Mutating a minibinder against a single-stranded DNA-binding protein

The target is the single-stranded DNA-binding protein from an unclassified Phenylobacterium.

Target sequence: MLTRGGHFQEVLVNRITLVGNVGGDAEIRTTSTGARVASFSVATNDGYRNSAGEWVDDPTWHRVVAFSEGLVEMLERNAKKGRTVALSGRMTYRKWRKDGEKTDRTQAEIVLDRNAEIEFHSPLAGED

Starting minibinder: GFSEEALEQLLEIFEQFEGEDEAYAEREVRRLFNEAESAAELEKMLVAFVKAFIRRNGLSDDEAEELIYYVLEFIIDLEEAANQ

Modelled complex:
């Protein structure tokens, strides 16, 4: 028997976990009434050895977003280019339309929702 | 004030809902676009509408968070375009 709202008998889950590197300092965008959204990119590396035995980097870039005030404040301070980050969030696919086009585009985004976990490692830039 | 493209983008956020729920959202969103005199006023009206819509339709926490995020991104894009 299934029940509503994520009860024990439901098997539906939306959760993605990544460990990677921050691609650039978090961008904070703010509305005129003060609501904020933080975003940053995370690279993961699916590298491999080629036939010559050399390591070849193969990065995949992920967009991470947050809009709760506490997370935005923390990301503003901590999501700095080059830092290692471990996170879990909700995978979403936001539709948007490029100016002049008739069809939607889809932006894959990892939302740091109420159940998100995130931890940064390595020193902040400029703390030396 | 606002462009038809902006209205269409906002209406698309609510297309995930069906039947009367979608029709209700379309009517209210069109009304807000006609009444608001600035992006800041539209933001306040949209926040109030979204809260009411969440309650009216009994959205789960996950559904509500996703809707709020998409509406926030719309508002940010709208205000950035107005400043261009």
């Amino acid at each position: 028997m299934l029940t509503r709202g994520g009860h024990f008998q439901e098997v539906l889950v939306n959760r993605i976990t990544l460990v990677g590197n921050v691609g650039g300092d978090a961008e904070i965008r703010t509305t005129s009434t003060g609501a904020r959204v933080a975003s940053f990119s995370v690279a993961t590396n699916d590298g491999y050895r080629n036939s010559a035995g050399e390591w070849v980097d193969d990065p995949t870039w992920h967009r991470v977003v947050a809009f709760s005030e506490g997370l935005v404040e923390m990301l503003e301070r901590n999501a700095k280019k080059g830092r290692t980050v471990a996170l879990s969030g909700r995978m979403t696919y936001r539709k948007w339309r490029k100016d002049g086009e008739k069809t939607d585009r889809t932006q894959a985004e990892i939302v740091l929702d109420r159940n998100a976990e995130i931890e940064f490692h390595s020193p902040l830039a400029g703390e030396d | 004030g606002f462009s038809e493209e902006a209205l269409e983008q906002l209406l698309e956020i609510f297309e995930q809902f069906e039947g009367e729920d979608e029709a209700y959202a379309e009517r209210e969103v069109r009304r807000l676009f006609n009444e608001a005199e600035s992006a800041a006023e539209l933001e306040k009206m949209l926040v109030a509408f979204v809260k009411a819509f969440i309650r009216r339709n009994g959205l789960s926490d996950d559904e509500a968070e996703e809707l709020i995020y998409y509406v926030l991104e719309f508002i940010i894009d709208l205000e950035e375009a107005a400043n261009q």

All structures and binding changes described here are a computational model's predictions, not experimental observations.

Step 1 applies E79Q and A81E to the starting design and gives a better predicted binder. On the binder's fourth helix, Gln79 keeps glutamate's hold on a target loop, resting against Thr31 and Ser32 and hydrogen bonding to the latter, but without the charge. Glu81 only brings a like charge near the target's Asp99. Elsewhere, binder Glu66 gains a salt bridge to target Arg90 and touches Thr92. Neither mutation can be credited alone, and both carry forward in the incumbent, the best design so far.

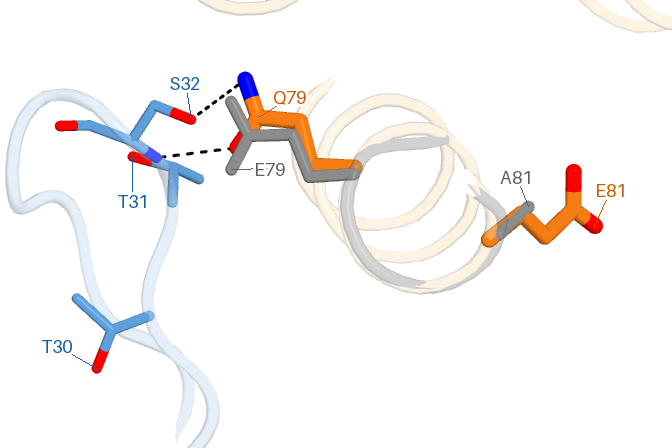
E79Q and A81E near target Thr30, Thr31 and Ser32, with old side chains gray, new ones orange and target residues blue. In every panel, a dashed line is a polar contact in that particular model; a bond that most other predictions lack is treated as absent in the text.

Step 2 tries F49L and I76L, and the calculation finds little to choose between this variant and the incumbent. Position 49, in the binder's third helix, has no lasting target contact with either residue. Leu76 covers the target's Arg29, Thr31 and Val37 as isoleucine does and adds Thr30, so this patch seems to accept either isomer. The incumbent stays.

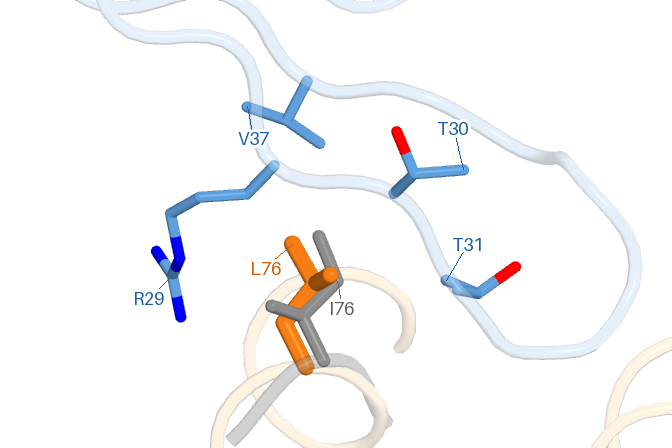
I76L beside target Arg29, Thr30, Thr31 and Val37.

With D62W and I76E, step 3 is strongly disfavored by the calculation. The model cannot place the binder reliably, so only the old contacts offer clues. Binder Asp62 pairs with the target's Arg90 and Arg114, salt bridges that tryptophan cannot make, and Glu76 would put a charge where isoleucine covers target Val37. Either could be costly.

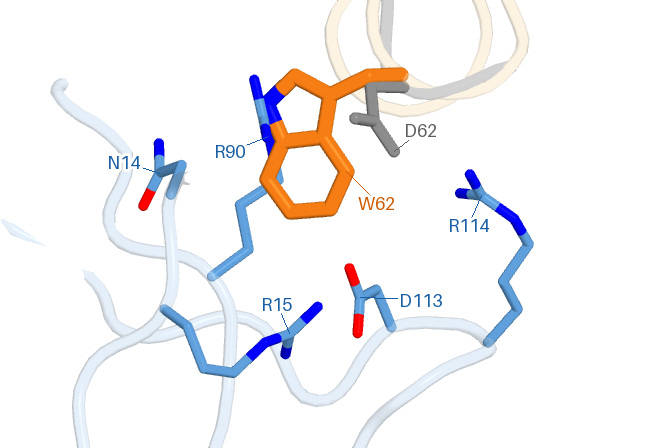
D62W laid onto the incumbent's pose, near target Arg90, Asp113 and Arg114.

Step 4 combines A40T with Q79H, producing a much poorer predicted binder. Thr40, in the binder's third helix, adds a hydrogen bond to target Ser32, which alanine only grazes. His79, however, keeps Thr31 while losing glutamine's bonds to Ser32, and binder Glu43 trades a bond to the target's Thr33 backbone for one to Ser32. Rearranging the hydrogen bonds around this loop may cost more than the new ones return.

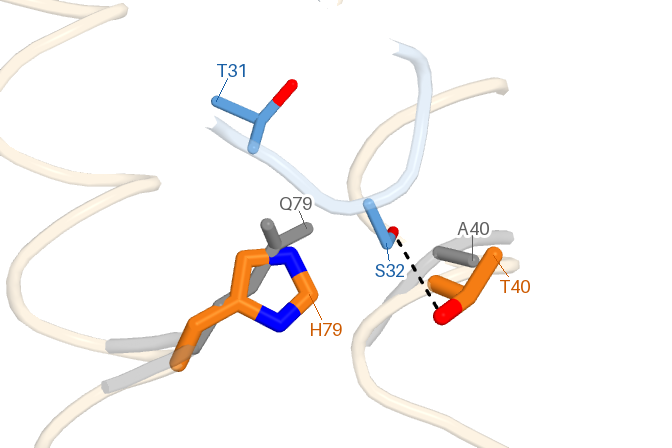
Q79H and A40T beside target Thr31 and Ser32.

In step 5, E8F and Q9S alter the binder's first helix, and the calculation disfavors them heavily. Phe8 lies against target Arg97 but cannot form glutamate's salt bridge. Ser9 preserves the bond to that arginine's backbone while losing glutamine's packing, and binder Glu12 loses its salt bridge too. Arg97 is left without an acidic partner, a plausible source of the loss.

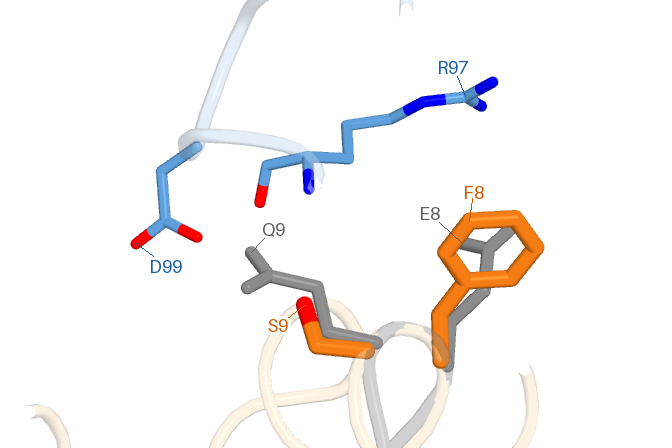
Q9S and E8F near target Arg97 and Asp99.

Step 6 introduces E8Q, E63R and Y70R, and the result is a far poorer predicted binder. Neutral Gln8 lets go of target Arg97, while position 63 is out of contact before and after. Binder Tyr70 lies on the target's Thr92 and Arg94, whereas Arg70 merely brushes Tyr93, perhaps because it shares Arg94's charge. Binder Asp62 also parts from target Arg90, so there are several possible causes.

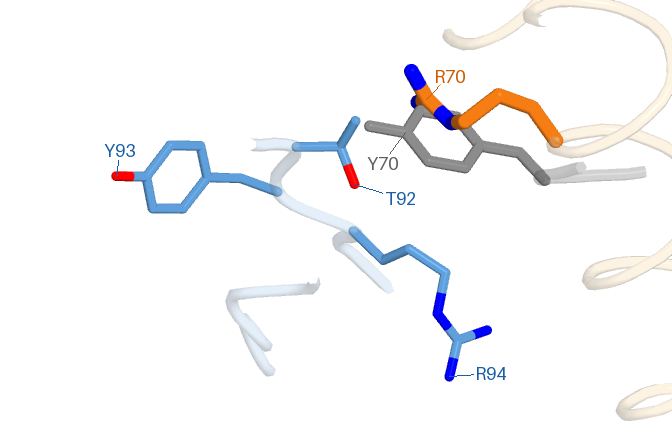
Y70R near target Thr92, Tyr93 and Arg94.

Y69H and I76Y make up step 7, which the calculation disfavors by a wide margin. No dependable binding mode emerges. In the incumbent, Tyr69 sits against the target's Val65, Phe67 and Val111 and hydrogen bonds to Glu109. Histidine is smaller and more polar, so it probably fills this site badly, while tyrosine may be too bulky at binder position 76.

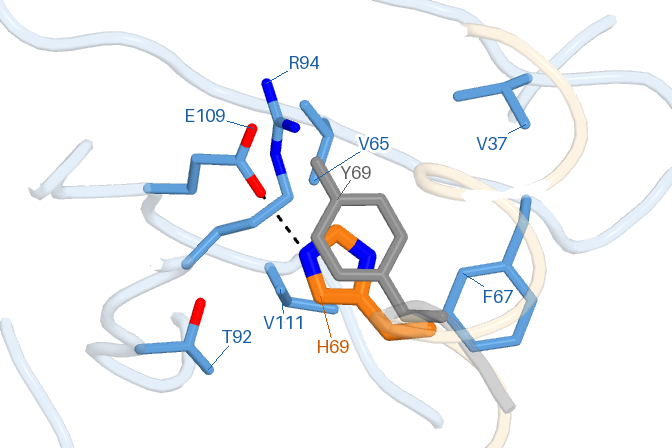
Y69H among target Val65, Phe67, Glu109 and Val111.

Step 8, with E5Q, E12L and E66K, is about as good a predicted binder as the incumbent. Gln5 replaces a like-charge encounter with target Asp99 by simple packing. Leu12 gives up the salt bridge to target Arg97 but settles against Lys95, Trp96 and Asp104, and Lys66 loses the bridge to target Arg90 while still touching Thr92. Gains and losses may cancel, and neither bridge looks indispensable. Nothing is carried forward.

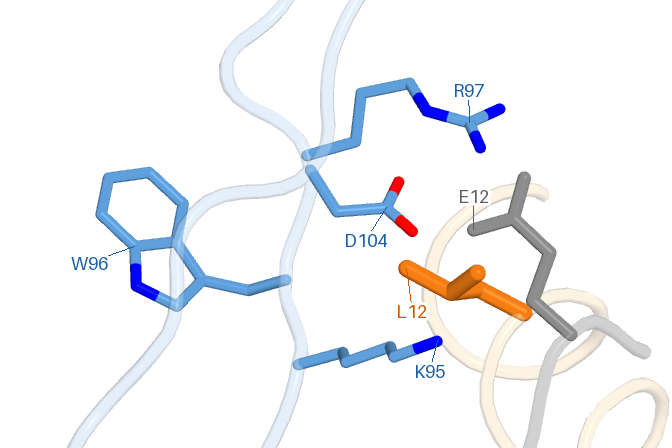
E12L beside target Lys95, Trp96, Arg97 and Asp104.

Step 9 pairs E43H with L72G and yields a much poorer predicted binder, one the model cannot position with confidence. Binder Glu43 accepts hydrogen bonds from the target's Thr31 and Thr33 and from the loop backbone, a network histidine is unlikely to reproduce. Gly72 removes the leucine side chain that covers target Val37 and Phe67, and glycine also tends to weaken helices.

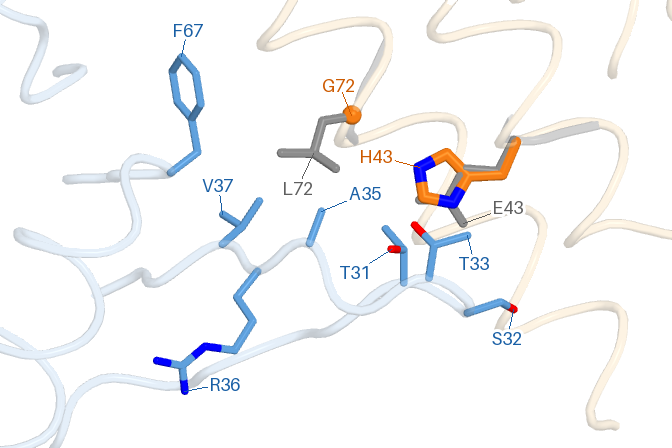
E43H and L72G laid onto the incumbent's pose, near target Thr31, Ser32, Thr33, Val37 and Phe67.

The mutations of step 10 are E12D, A40M and I68M, and the calculation disfavors the set. The shorter Asp12 no longer reaches target Arg97 but stays near the like charge of Asp104, with none of the new packing that leucine finds. Met40 gains contact with target Ser32, while Met68 loses isoleucine's contact with Phe67. The changes at binder positions 12 and 68 are both reasonable suspects.

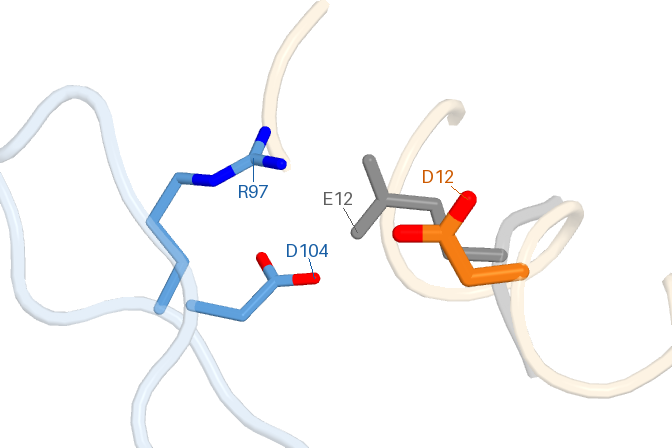
E12D near target Arg97 and Asp104.

Step 11 uses E12D with E63M and Q79T, giving a poorer predicted binder. Asp12 again misses target Arg97, and Met63 touches nothing on the target. Thr79 still hydrogen bonds to target Ser32, but loses glutamine's backbone bond and its packing on Thr31 and Ser32. Shorter side chains at binder positions 12 and 79 may simply lack the reach.

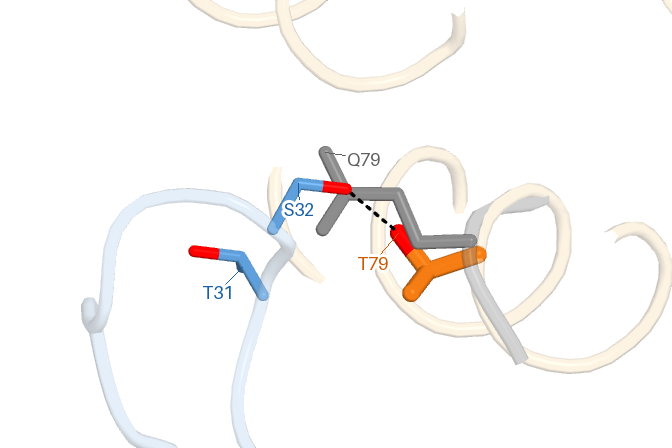
Q79T beside target Thr31 and Ser32.

For step 12, E5D and E12R, the calculation shows no real preference over the incumbent, which is retained. Asp5 stays near target Asp99, as glutamate does. Arg12 swaps partners, forming a salt bridge to target Asp104 while lying against the like-charged Arg97. With both charges nearby, binder position 12 appears to accept either sign, provided the side chain is long enough.

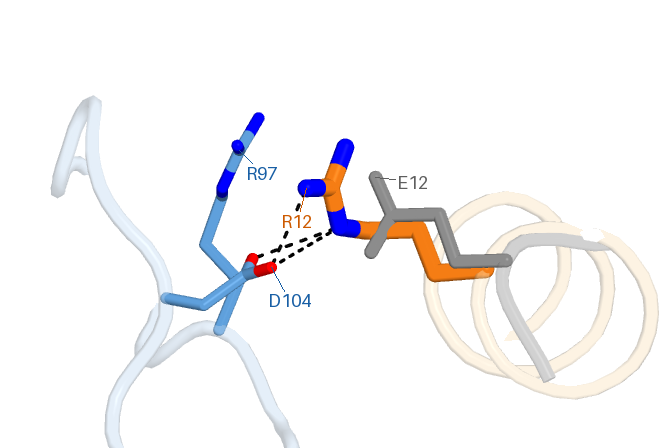
E12R with target Arg97 and Asp104.

Step 13 brings together E43M, N57H and Q79E and is sharply disfavored by the calculation, with no reliable placement of the binder. Asn57 has no steady target contact to lose, and Glu79 restores a starting residue that is compatible with a modelled complex. Suspicion therefore falls mostly on Met43, which cannot replace glutamate's hydrogen bonds to the target's Thr31–Thr33 loop, though it is not tested alone.

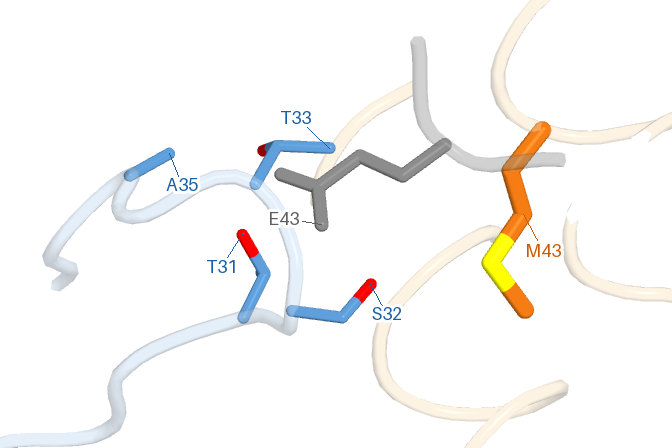
E43M near target Thr31, Ser32 and Thr33.

E43N and Y70H, in step 14, make a far poorer predicted binder, and the model again fails to settle on a complex. Asparagine can hydrogen bond, but it is shorter than glutamate and uncharged, so it may not span the target loop. His70 offers a smaller ring than tyrosine to target Thr92 and Arg94. Histidine, methionine and asparagine at binder position 43 have now each accompanied a lost binding mode.

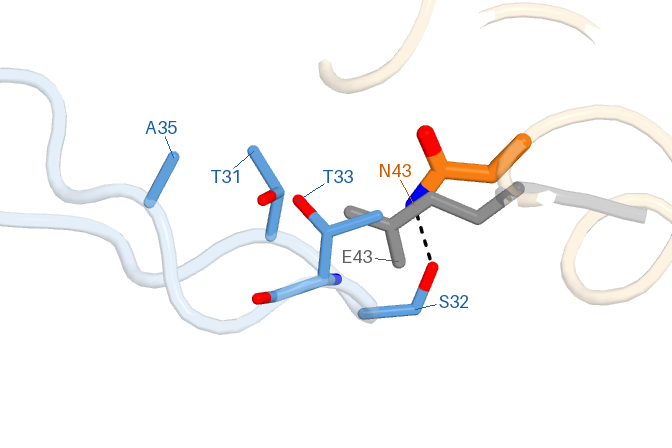
E43N near target Thr31, Ser32 and Thr33.

Step 15 applies E5D, E66M and I76L and is favored by the calculation. Asp5 gains a hydrogen bond to the backbone of target Gly100. Met66 exchanges the salt bridge to target Arg90 for packing against it and keeps Thr92, while Leu76 again adds Thr30. Elsewhere, binder Glu73 gains a salt bridge to target Arg94, and binder Glu65 loses its bridge to Arg114 but picks up Phe67 and Asp113. E5D and I76L each appeared in a neutral step, which makes E66M a tempting explanation, but no variant isolates it. All three enter the new incumbent.

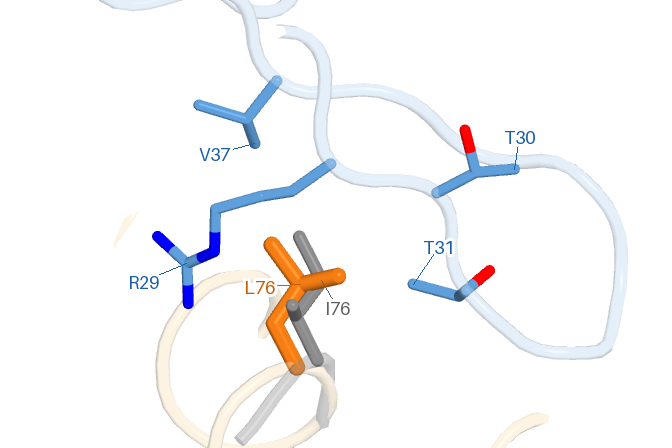
I76L against target Arg29, Thr30, Thr31 and Val37.

Step 16 tests M66I and Y69E, and this is a much poorer predicted binder. Ile66 keeps target Arg90 but loses Thr92. Glu69 forms a salt bridge to Arg90 and still touches Phe67, yet abandons tyrosine's contacts with the target's Val65, Arg94, Glu109 and Val111. Binder Leu72 also slips off target Val37. A new charge pair seems a poor substitute for a ring filling a largely nonpolar site.

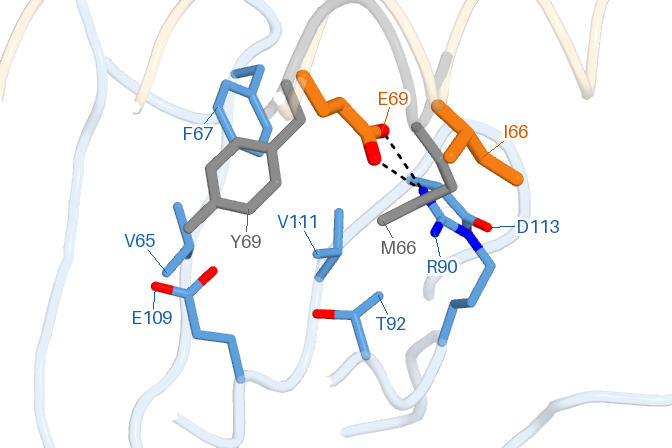
Y69E and M66I near target Val65, Phe67, Arg90, Thr92, Glu109 and Val111.

In step 17 the calculation disfavors E22A, A39M and Y70R. Position 22, in the binder's second helix, stays away from the target, and Met39 only skims target Ser32. Arg70 loses tyrosine's contact with target Arg94, as in step 6, and the binder's Asp5 loses its bond to target Gly100. The missing tyrosine is the most direct explanation, though not the only possible one.

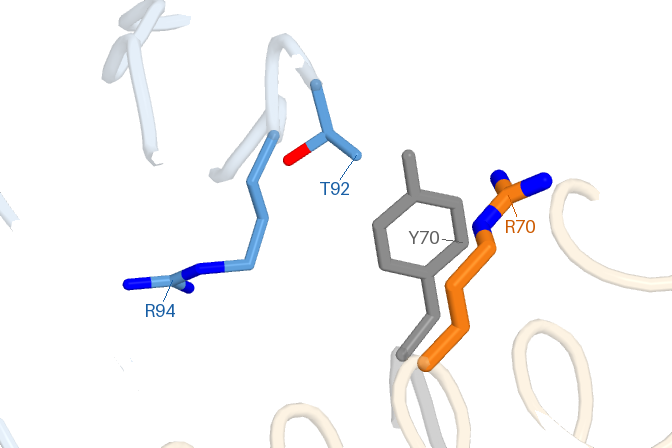
Y70R near target Thr92 and Arg94.

Step 18, Y70V with L76M, gives a poorer predicted binder. Val70 makes no lasting contact where tyrosine rests on target Arg94. Met76 keeps leucine's partners and extends to target Arg36, but the pair still falls behind. Since uncharged valine also loses the contact, the size and flat face of the tyrosine ring probably matter at binder position 70.

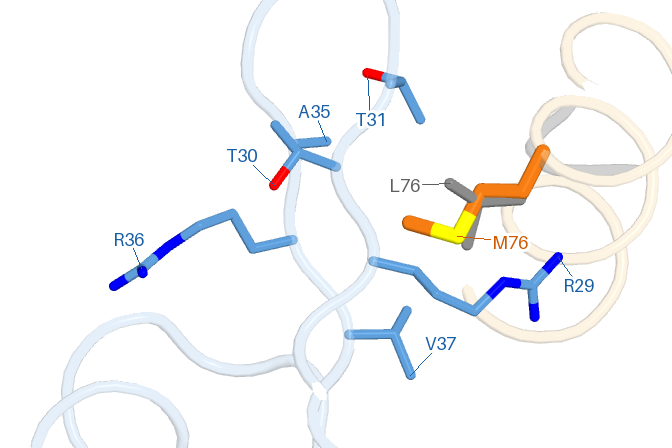
L76M beside target Arg29, Thr30, Thr31, Arg36 and Val37.

The best design overall is the incumbent from step 15, carrying E5D, E66M, I76L, E79Q and A81E. It is a far better predicted binder than the starting design, and its modelled interface is confident.

Final minibinder: GFSEDALEQLLEIFEQFEGEDEAYAEREVRRLFNEAESAAELEKMLVAFVKAFIRRNGLSDDEAEMLIYYVLEFILDLQEEANQ

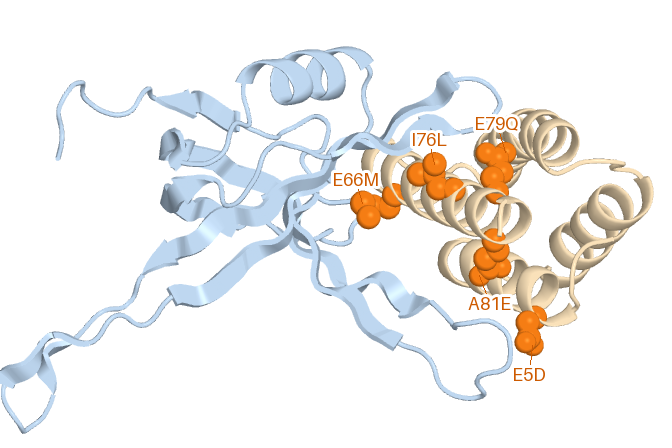
The final complex, with the target pale blue, the binder pale orange and the side chains that differ from the start as orange spheres.

Against this target, the predictions favor a fourth helix that lays nonpolar and aromatic side chains across the strands. Binder Tyr69 fills the site formed by target Val65, Phe67 and Val111 and bonds to Glu109, while Tyr70 covers Arg94. The binder's Ile68 and Leu72 rest on target Phe67, leucine or isoleucine at 76 covers Val37 and Thr31, and methionine at 66 fits against Arg90 and Thr92.

Around this core, the predictions favor polar side chains with enough reach. The binder's Glu43 and Gln79 hold the target's Thr31–Thr33 loop, and its acidic residues meet the target's arginines: Glu8 with Arg97, Asp62 with Arg114, and Glu73, Asp77 and Glu80 with Arg29, although these last three are never varied. Binder position 12 is more permissive, accepting glutamate, leucine or arginine.

The calculation disfavors variants that replace the binder's Glu8, Glu43, Tyr69 or Tyr70, that shorten position 12 to aspartate, that put histidine or threonine at 79 or glycine at 72, or that put a charge or a large ring at 76. Because every step changes more than one residue, these preferences are inferences, best supported where different combinations point the same way, as at binder positions 43, 69 and 70.